The target is a DUF5659 domain-containing protein from Leifsonia sp. 71-9.

Target sequence: MTRQEALDIMQNEDLEQFAFFGLPYHPNRVLIYKRGAQWIVENTDERAAPGATRTFVSEEGALDLFVERLRLSAVE

Starting minibinder: MRERERREREEDEKFERRLKMLREHMKKMLLEILELLAAGDEESEKLAAEAAEQYEELRRQYEEVKRAYEEFRRRR

A model of the two together, with the target as the first chain:
């Protein structure tokens, strides 16, 4: 999905509280950020330890997973 | 009676306007964060992290106003 689509979904579904965008790590968040040419999506646990790391060449693929994980966090 | 209803309606409009402005600002900040992440250089990463922390403060303000509005409506 595009940036605009992702941002619209985040606001409409109240997902912003589950998101973060890099360092320093915050506990219990879904992260999206870029390192070099790769987009990274990962989750942090209650101790702010990162895990479930996936990498993407495209921002759009990263945003797809980012939003999917945000939706899972909202259900839990 | 008419005065009370007018004041309540005006207060509703104030809350809604304030929430709308905060949501619009949050969306602009999120877009800026993603643009900085996409740039990918060290300075942009630092600016994205700073923007993410500012975004967290704005998100907390939004939640505070939202909660106050819910309480106002419940007491009506």
């Amino acid at each position: 999905m595009t940036r605009q689509e992702a941002l619209d979904i985040m606001q409409n579904e109240d997902l912003e509280q589950f998101a973060f965008f890099g360092l320093p790590y915050h506990p219990n968040r879904v992260l999206i950020y870029k390192r070099g040419a790769q987009w990274i999506v990962e989750n942090t646990d209650e101790r702010a330890a990162p895990g479930a790391t996936r990498t993407f060449v495209s921002e759009e693929g990263a945003l797809d997973l980012f939003v999917e994980r945000l939706r899972l966090s909202a259900v839990e | 009676m008419r005065e009370r209803e007018r004041r309540e309606r005006e207060e509703d409009e104030k809350f809604e306007r304030r929430l709308k402005m905060l949501r619009e600002h949050m969306k602009k900040m999120l877009l800026e964060i993603l643009e900085l992440l996409a740039a990918g250089d060290e300075e942009s990463e630092k600016l994205a992290a700073e923007a993410a922390e500012q975004y967290e403060e704005l998100r907390r303000q939004y939640e505070e106003v939202k909660r106050a509005y819910e309480e106002f409506r419940r007491r009506r």

All structures and binding outcomes described here are computed predictions, not measurements.

What is the verdict on L37I? The binder's L37, in its first helix, rests against the target's F21, Y33 and W39. The prediction is neutral, so the starting design remains the baseline. Isoleucine keeps those aromatic neighbours and also reaches the target's K34, suggesting that either branched hydrocarbon suits this patch.

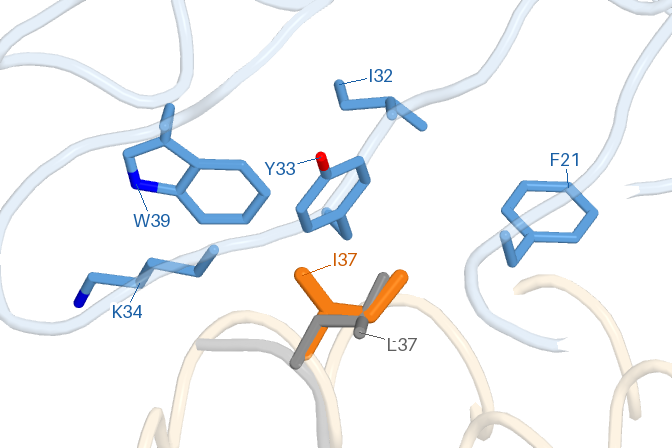
L37I, with the old side chain in gray, the new one in orange and target residues F21, I32, Y33, K34 and W39 in blue. These views use one predicted model apiece and draw its polar contacts as dashes; a bond that most other predictions lack is treated as absent in the text.

Does L34K/E35R make the binder hold the target better? In the first helix, L34 lies against the target's R3 and L7, while E35 only grazes R3. No, predicted binding is far worse, and the candidate is dropped. It has no reliable docked position from which to read contacts. Lost hydrophobic packing and added positive charge near R3 are both plausible causes, but the changes cannot be judged separately.

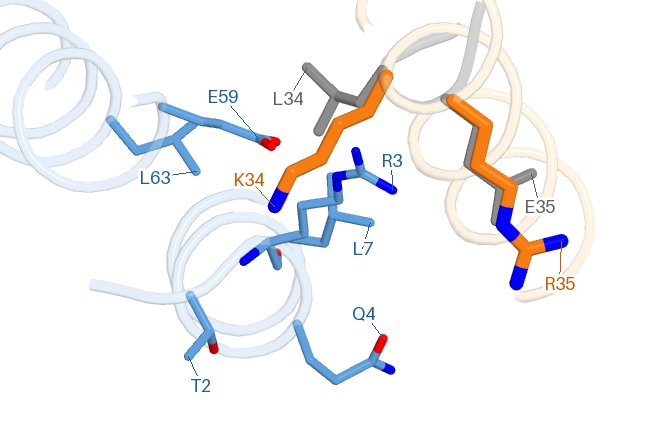
L34K/E35R laid onto the baseline's pose, near target residues R3, L7 and E59.

What does A38E do to the strength of the complex? The binder's A38, in the first helix, touches the target's W39 and makes a backbone hydrogen bond to target K34. The change is predicted to weaken it, so alanine stays. Glutamate keeps both contacts and adds a salt bridge to target R3, but it also approaches target E59. Repulsion between the two acids may outweigh the new attraction.

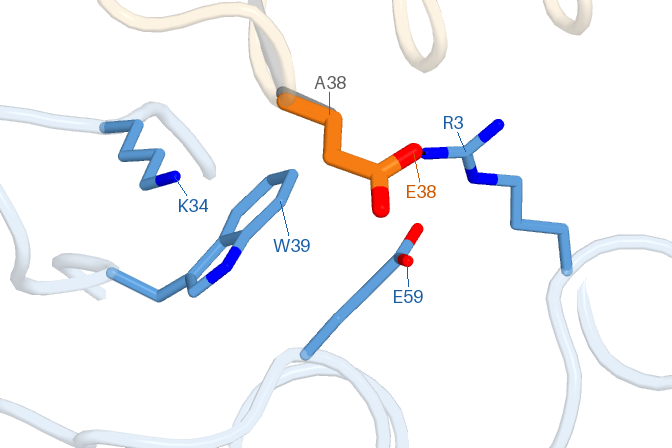
A38E among target residues R3, K34, W39 and E59.

Does I33T enhance affinity, reduce it or leave it alone? The binder's I33, also in the first helix, leans on the target's F21. Predicted affinity falls, and the baseline stands. Threonine still touches F21, and binder L34 now does too, but a smaller, more polar side chain is probably a poorer partner for the aromatic ring.

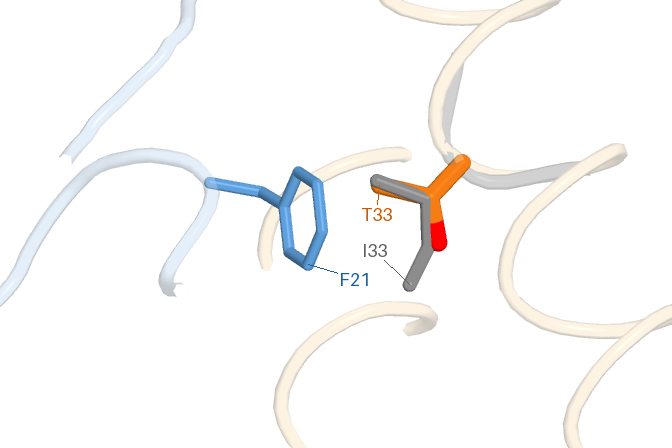
I33T beside the target's F21.

How should we judge R23K? This first-helix arginine sits against the target's Q11 and hydrogen bonds to it through the backbone. The change is predicted to be beneficial and becomes part of the baseline. Lysine keeps those contacts, bonds to Q11's own backbone and forms salt bridges with target D14 and E16. Elsewhere, binder Y55 reaches target F21, while D14 loses both a salt bridge with binder K66 and an unfavorable approach to binder E63. Better placement of positive charge by the acidic pair likely helps.

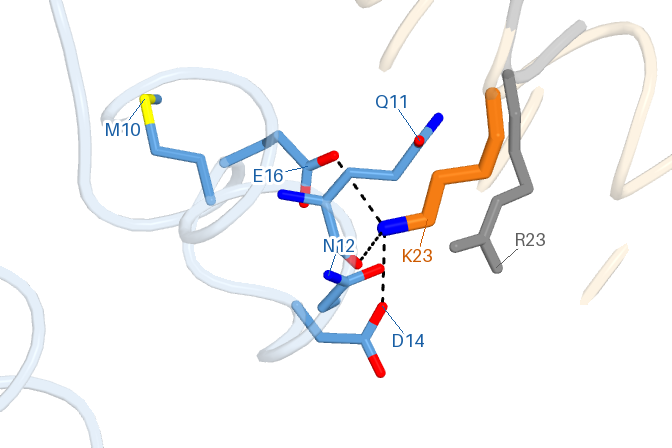
R23K with target residues Q11, D14 and E16.

Is binding any better with E35S? The binder's E35 makes only glancing contact with the target's R3. No, predicted binding stays about the same, and the change is not kept. Serine forms a hydrogen bond to R3, which may simply make up for the loss of a loose attraction between opposite charges.

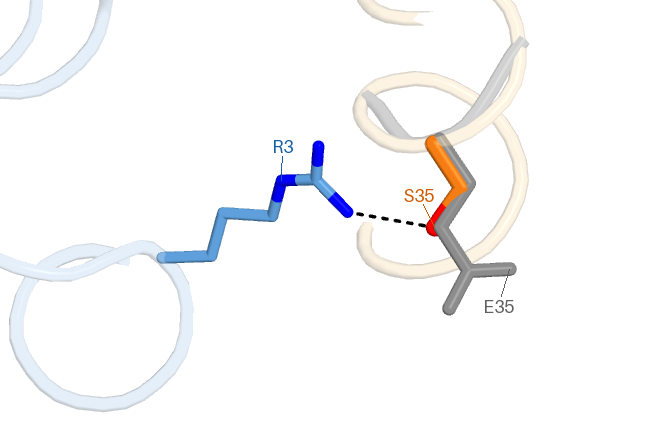
E35S beside the target's R3.

How does I33W affect the strength of the complex? It replaces the binder isoleucine that rests on target F21. The modelled complex is much weaker, so I33 stays. Tryptophan touches target F21 and I32 and hydrogen bonds to F21's backbone, but binder K23 loses its bonds to target D14 and the Q11 backbone, and binder M26 leaves target E16. The bulky ring may shift the helix at the expense of these more distant contacts.

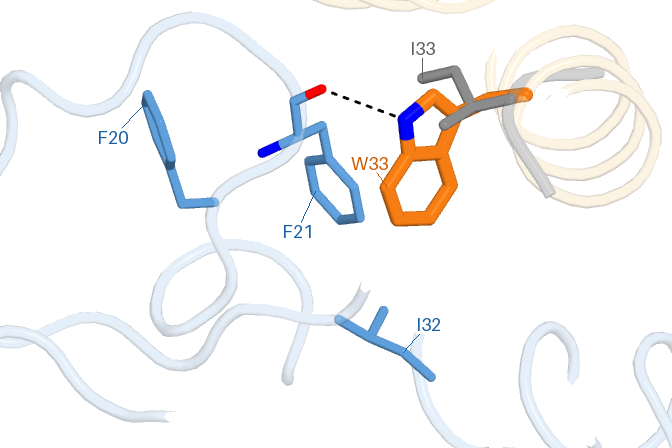
I33W with target residues F20, F21 and I32.

Would you class L31N as raising, lowering or preserving affinity? In the baseline, this first-helix leucine contacts the target's L7. It raises predicted affinity and is carried forward with R23K. Asparagine still touches L7, while binder L30 gains target M10, binder L34 leaves L7 and binder K23 loses the bond from its backbone to target Q11. The helix may settle a little differently, though the contacts do not clearly explain the gain.

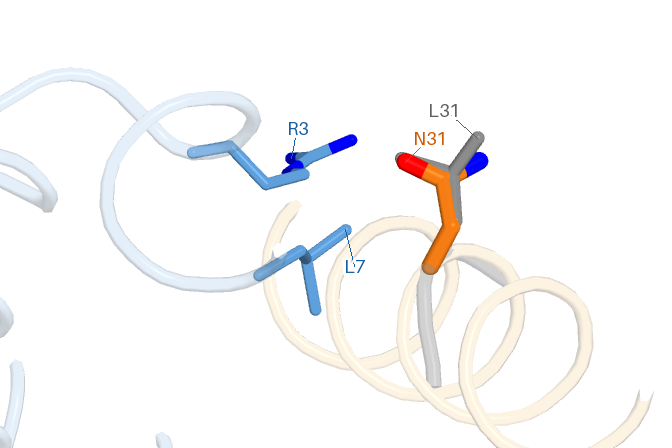
L31N near target residues R3 and L7.

What is the call on Y55R? The binder's Y55, in the second helix, lies against the target's E16 and F21. The prediction is strongly detrimental, and tyrosine stays. Arginine forms a salt bridge with E16 but gives up F21, and binder K23 loses its salt bridges to target D14 and E16. The new charge appears to compete for an acid that already has a partner, while sacrificing aromatic packing.

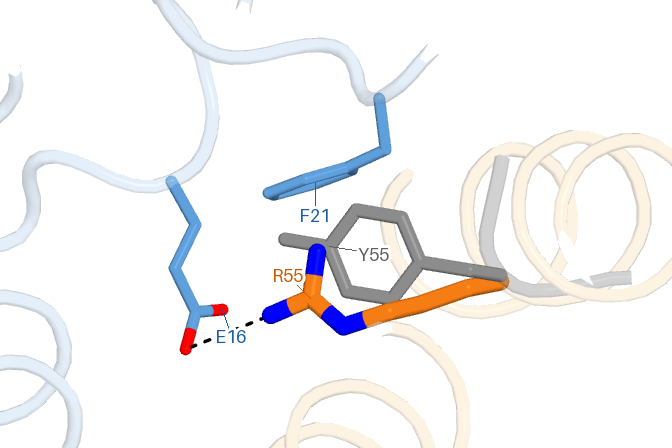
Y55R with target residues E16 and F21.

Does K27S improve binding? From the first helix, K27 rests on the target's L7 and forms a salt bridge with its D8. No, this candidate is expected to bind far worse and is discarded. Serine only brushes target L7, Q11 and E16, and binder L37 loses target F21. Lysine seems to do two jobs that serine cannot, packing with its long carbon chain and pairing with D8 through its charged tip.

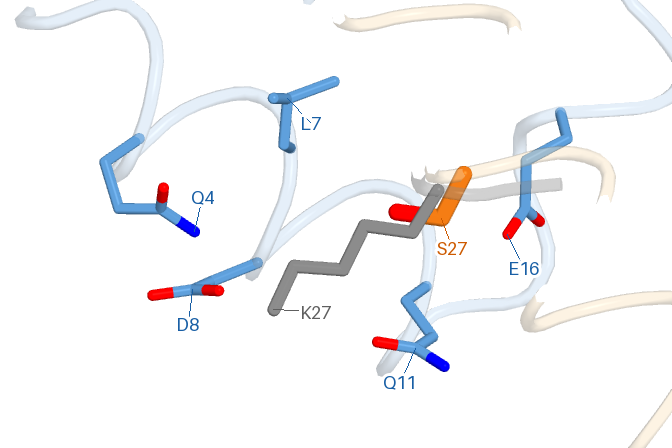
K27S among target residues L7, D8, Q11 and E16.

What happens to the strength of the complex with L34E/E45Y? The binder's L34 now touches the target's R3, and E45, in the second helix, skims the target's K34. Predicted strength drops sharply, and the baseline holds. No dependable bound arrangement emerges, so the new contacts are unknown. Both candidates that put a charge at binder position 34 end this way, which hints that leucine matters, although each carries a second change.

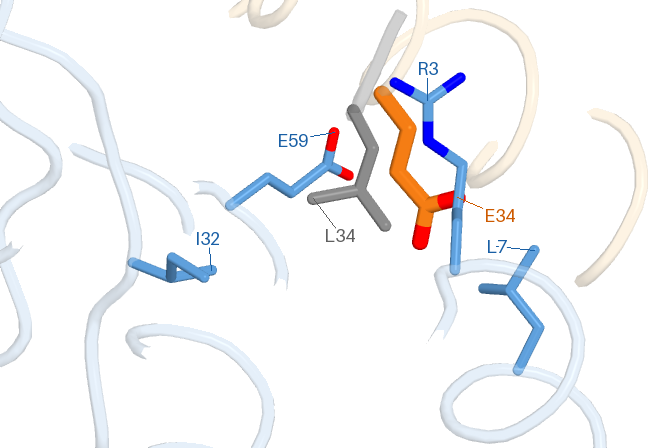
L34E laid onto the baseline's pose, near target residues R3, L7, I32 and E59.

Is E24D affinity-enhancing, affinity-reducing or neutral? The binder's E24, in the first helix, hydrogen bonds to the target's Q11. It is neutral in the prediction, so glutamate stays. Aspartate makes the same bond, suggesting that a shorter acid serves about as well.

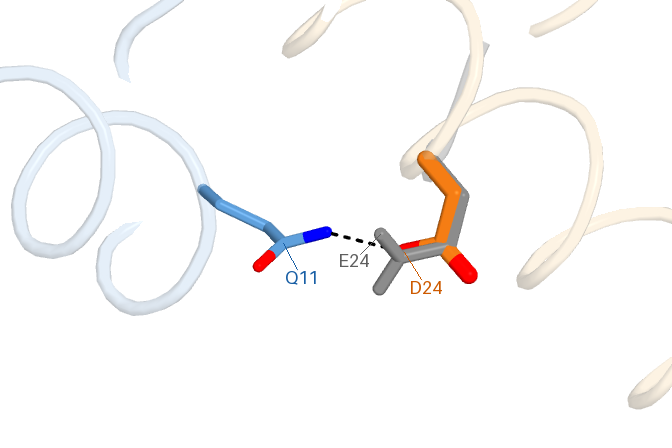
E24D beside the target's Q11.

What is the verdict on E56L? In the second helix, E56 lies against the target's F20 and forms a salt bridge with its R29. The computed effect is severely detrimental, and the change is rejected. Leucine keeps F20 but cannot pair with R29, and binder M26, L30 and Y55 each lose some packing. Binder R59 gains salt bridges to target D14 and E16, apparently without making up the difference.

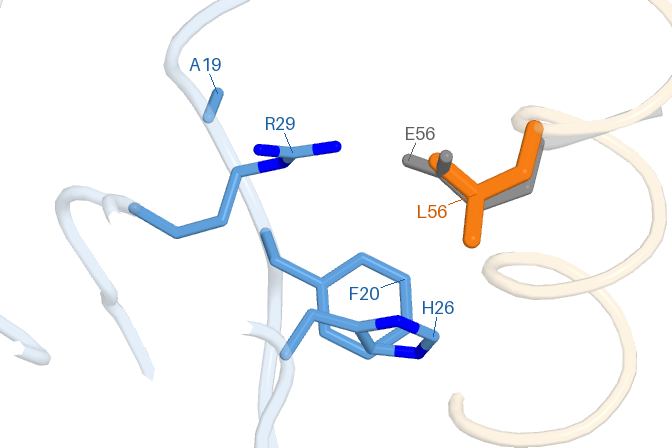
E56L with target residues A19, F20, H26 and R29.

Does N31H give a tighter binder? The binder's recently adopted N31 sits against the target's L7. No, modelled binding is worse, and asparagine remains. Histidine also touches L7, and binder K27 and L34 even gain packing with target D8 and L7, respectively. The contacts leave this loss unexplained.

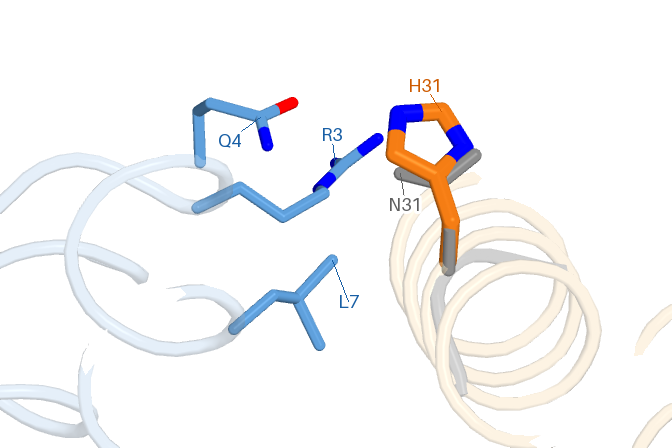
N31H near target residues R3, Q4 and L7.

What does A52L/Y62W do to the strength of the complex? Both positions are in the second helix, where A52 touches the target's F20 and F21 and Y62 hardly reaches its D14. The pair is predicted to weaken it, and neither change is kept. Leucine retains both rings and tryptophan stays peripheral, but binder L30 loses target M10 and binder Y55 loses F21. Extra bulk at position 52 could be displacing its neighbours, though this candidate does not isolate it.

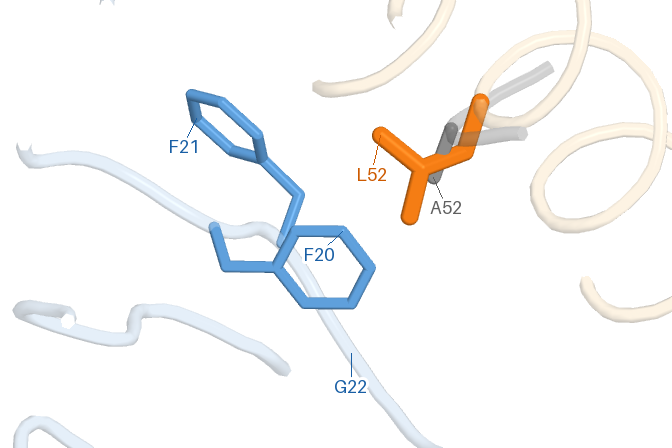
A52L with target residues F20, F21 and G22.

Which way, if any, does N31P move affinity? The binder's N31 contacts target L7 from within the first helix. Predicted affinity is greatly reduced, so the baseline is unchanged. Proline still touches L7, but binder K23 loses its bond to the backbone of target Q11, and both K23 and M26 lose packing against target E16. Proline lacks the backbone hydrogen that a helix relies on, so it may distort this stretch.

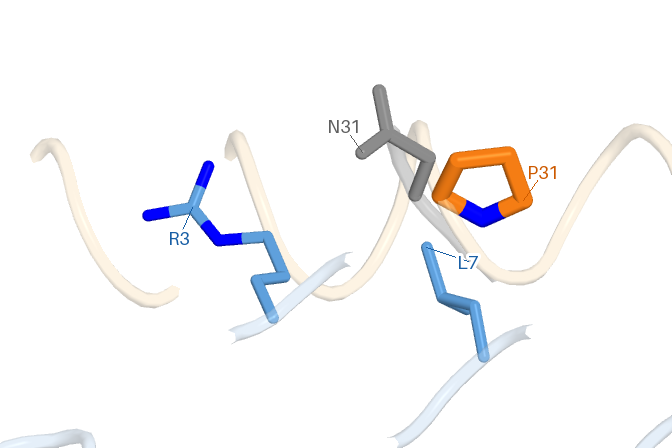
N31P near target residues R3 and L7.

How does E56I fare? The binder's E56 again starts out touching target F20 and paired with target R29. The prediction is heavily detrimental, and glutamate stays. Isoleucine keeps F20 and forfeits the salt bridge, while binder K23, M26 and L30 lose packing and binder E35 pairs with target R3. With leucine and isoleucine behaving alike, the missing charge is the likeliest cause.

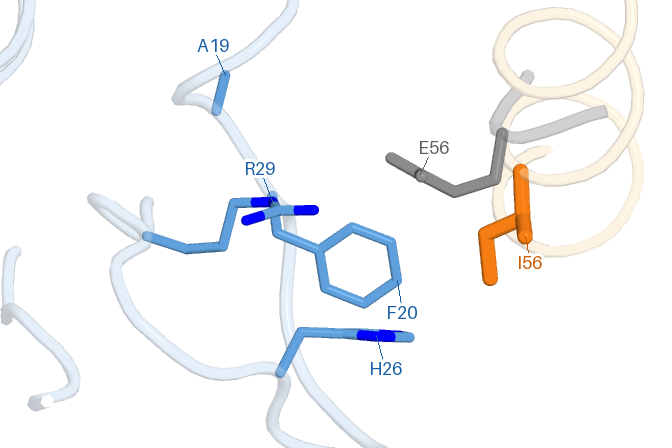
E56I with target residues A19, F20, H26 and R29.

Does E35D/R59I make the binder grip the target better? The binder's E35 only grazes target R3, while R59, in the second helix, touches target Q17 and sits near the similarly charged target R29. Yes, predicted binding goes up, and both changes join the baseline. Aspartate forms a salt bridge with R3, which also gains hydrogen bonds from binder N31 and the backbone of binder L34. Isoleucine lies against target E16 and Q17, while binder A52 loses target F21. A firmer hold on R3 and less repulsion near R29 could each contribute, but their shares are unknown.

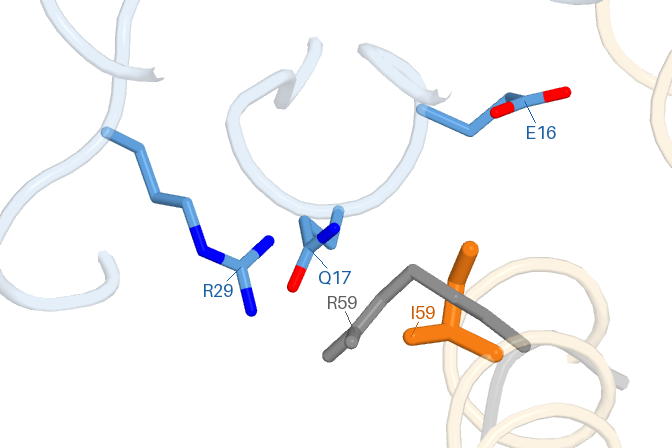
R59I with target residues E16, Q17 and R29.

The best design overall carries R23K/L31N/E35D/R59I. It is predicted to bind far better than the starting design, with a confidently modelled interface.

Final sequence: MRERERREREEDEKFERRLKMLKEHMKKMLNEILDLLAAGDEESEKLAAEAAEQYEELIRQYEEVKRAYEEFRRRR

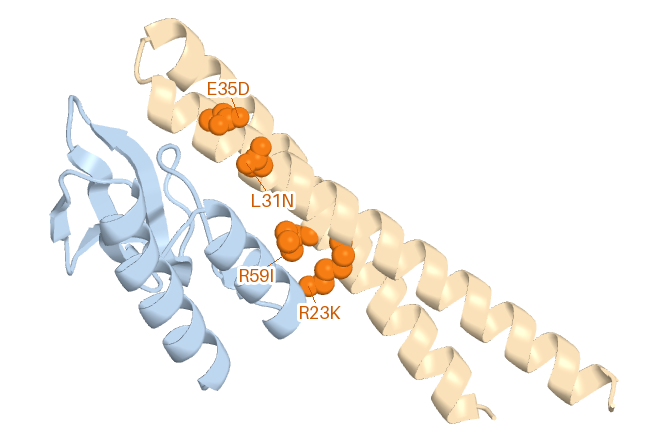
The whole final complex, with the target in pale blue, the binder in pale orange and the side chains changed by R23K/L31N/E35D/R59I as orange spheres.

Against this target, the predictions favor a hydrophobic centre with carefully sized side chains. The binder's L30, I33, L37 and Y55 gather around the target's F21, and L37 extends to target Y33 and W39. Position 37 accepts leucine or isoleucine, position 33 prefers isoleucine to both threonine and tryptophan, and position 55 prefers its aromatic ring to arginine. Keeping L34 and a small A52 looks prudent, though that evidence comes from paired changes.

Around this centre, the predictions favor matched charges: binder K23 with target D14 and E16, binder K27 with target D8, and binder E56 with target R29. Binder D35 by target R3 and an uncharged I59 are favored as a pair, and asparagine is the best of the residues tried at position 31. The predictions argue against removing the salt bridges at binder positions 27 and 56, adding a rival charge beside target E16, placing an acid at binder position 38 near target E59, or putting proline into the helix at position 31.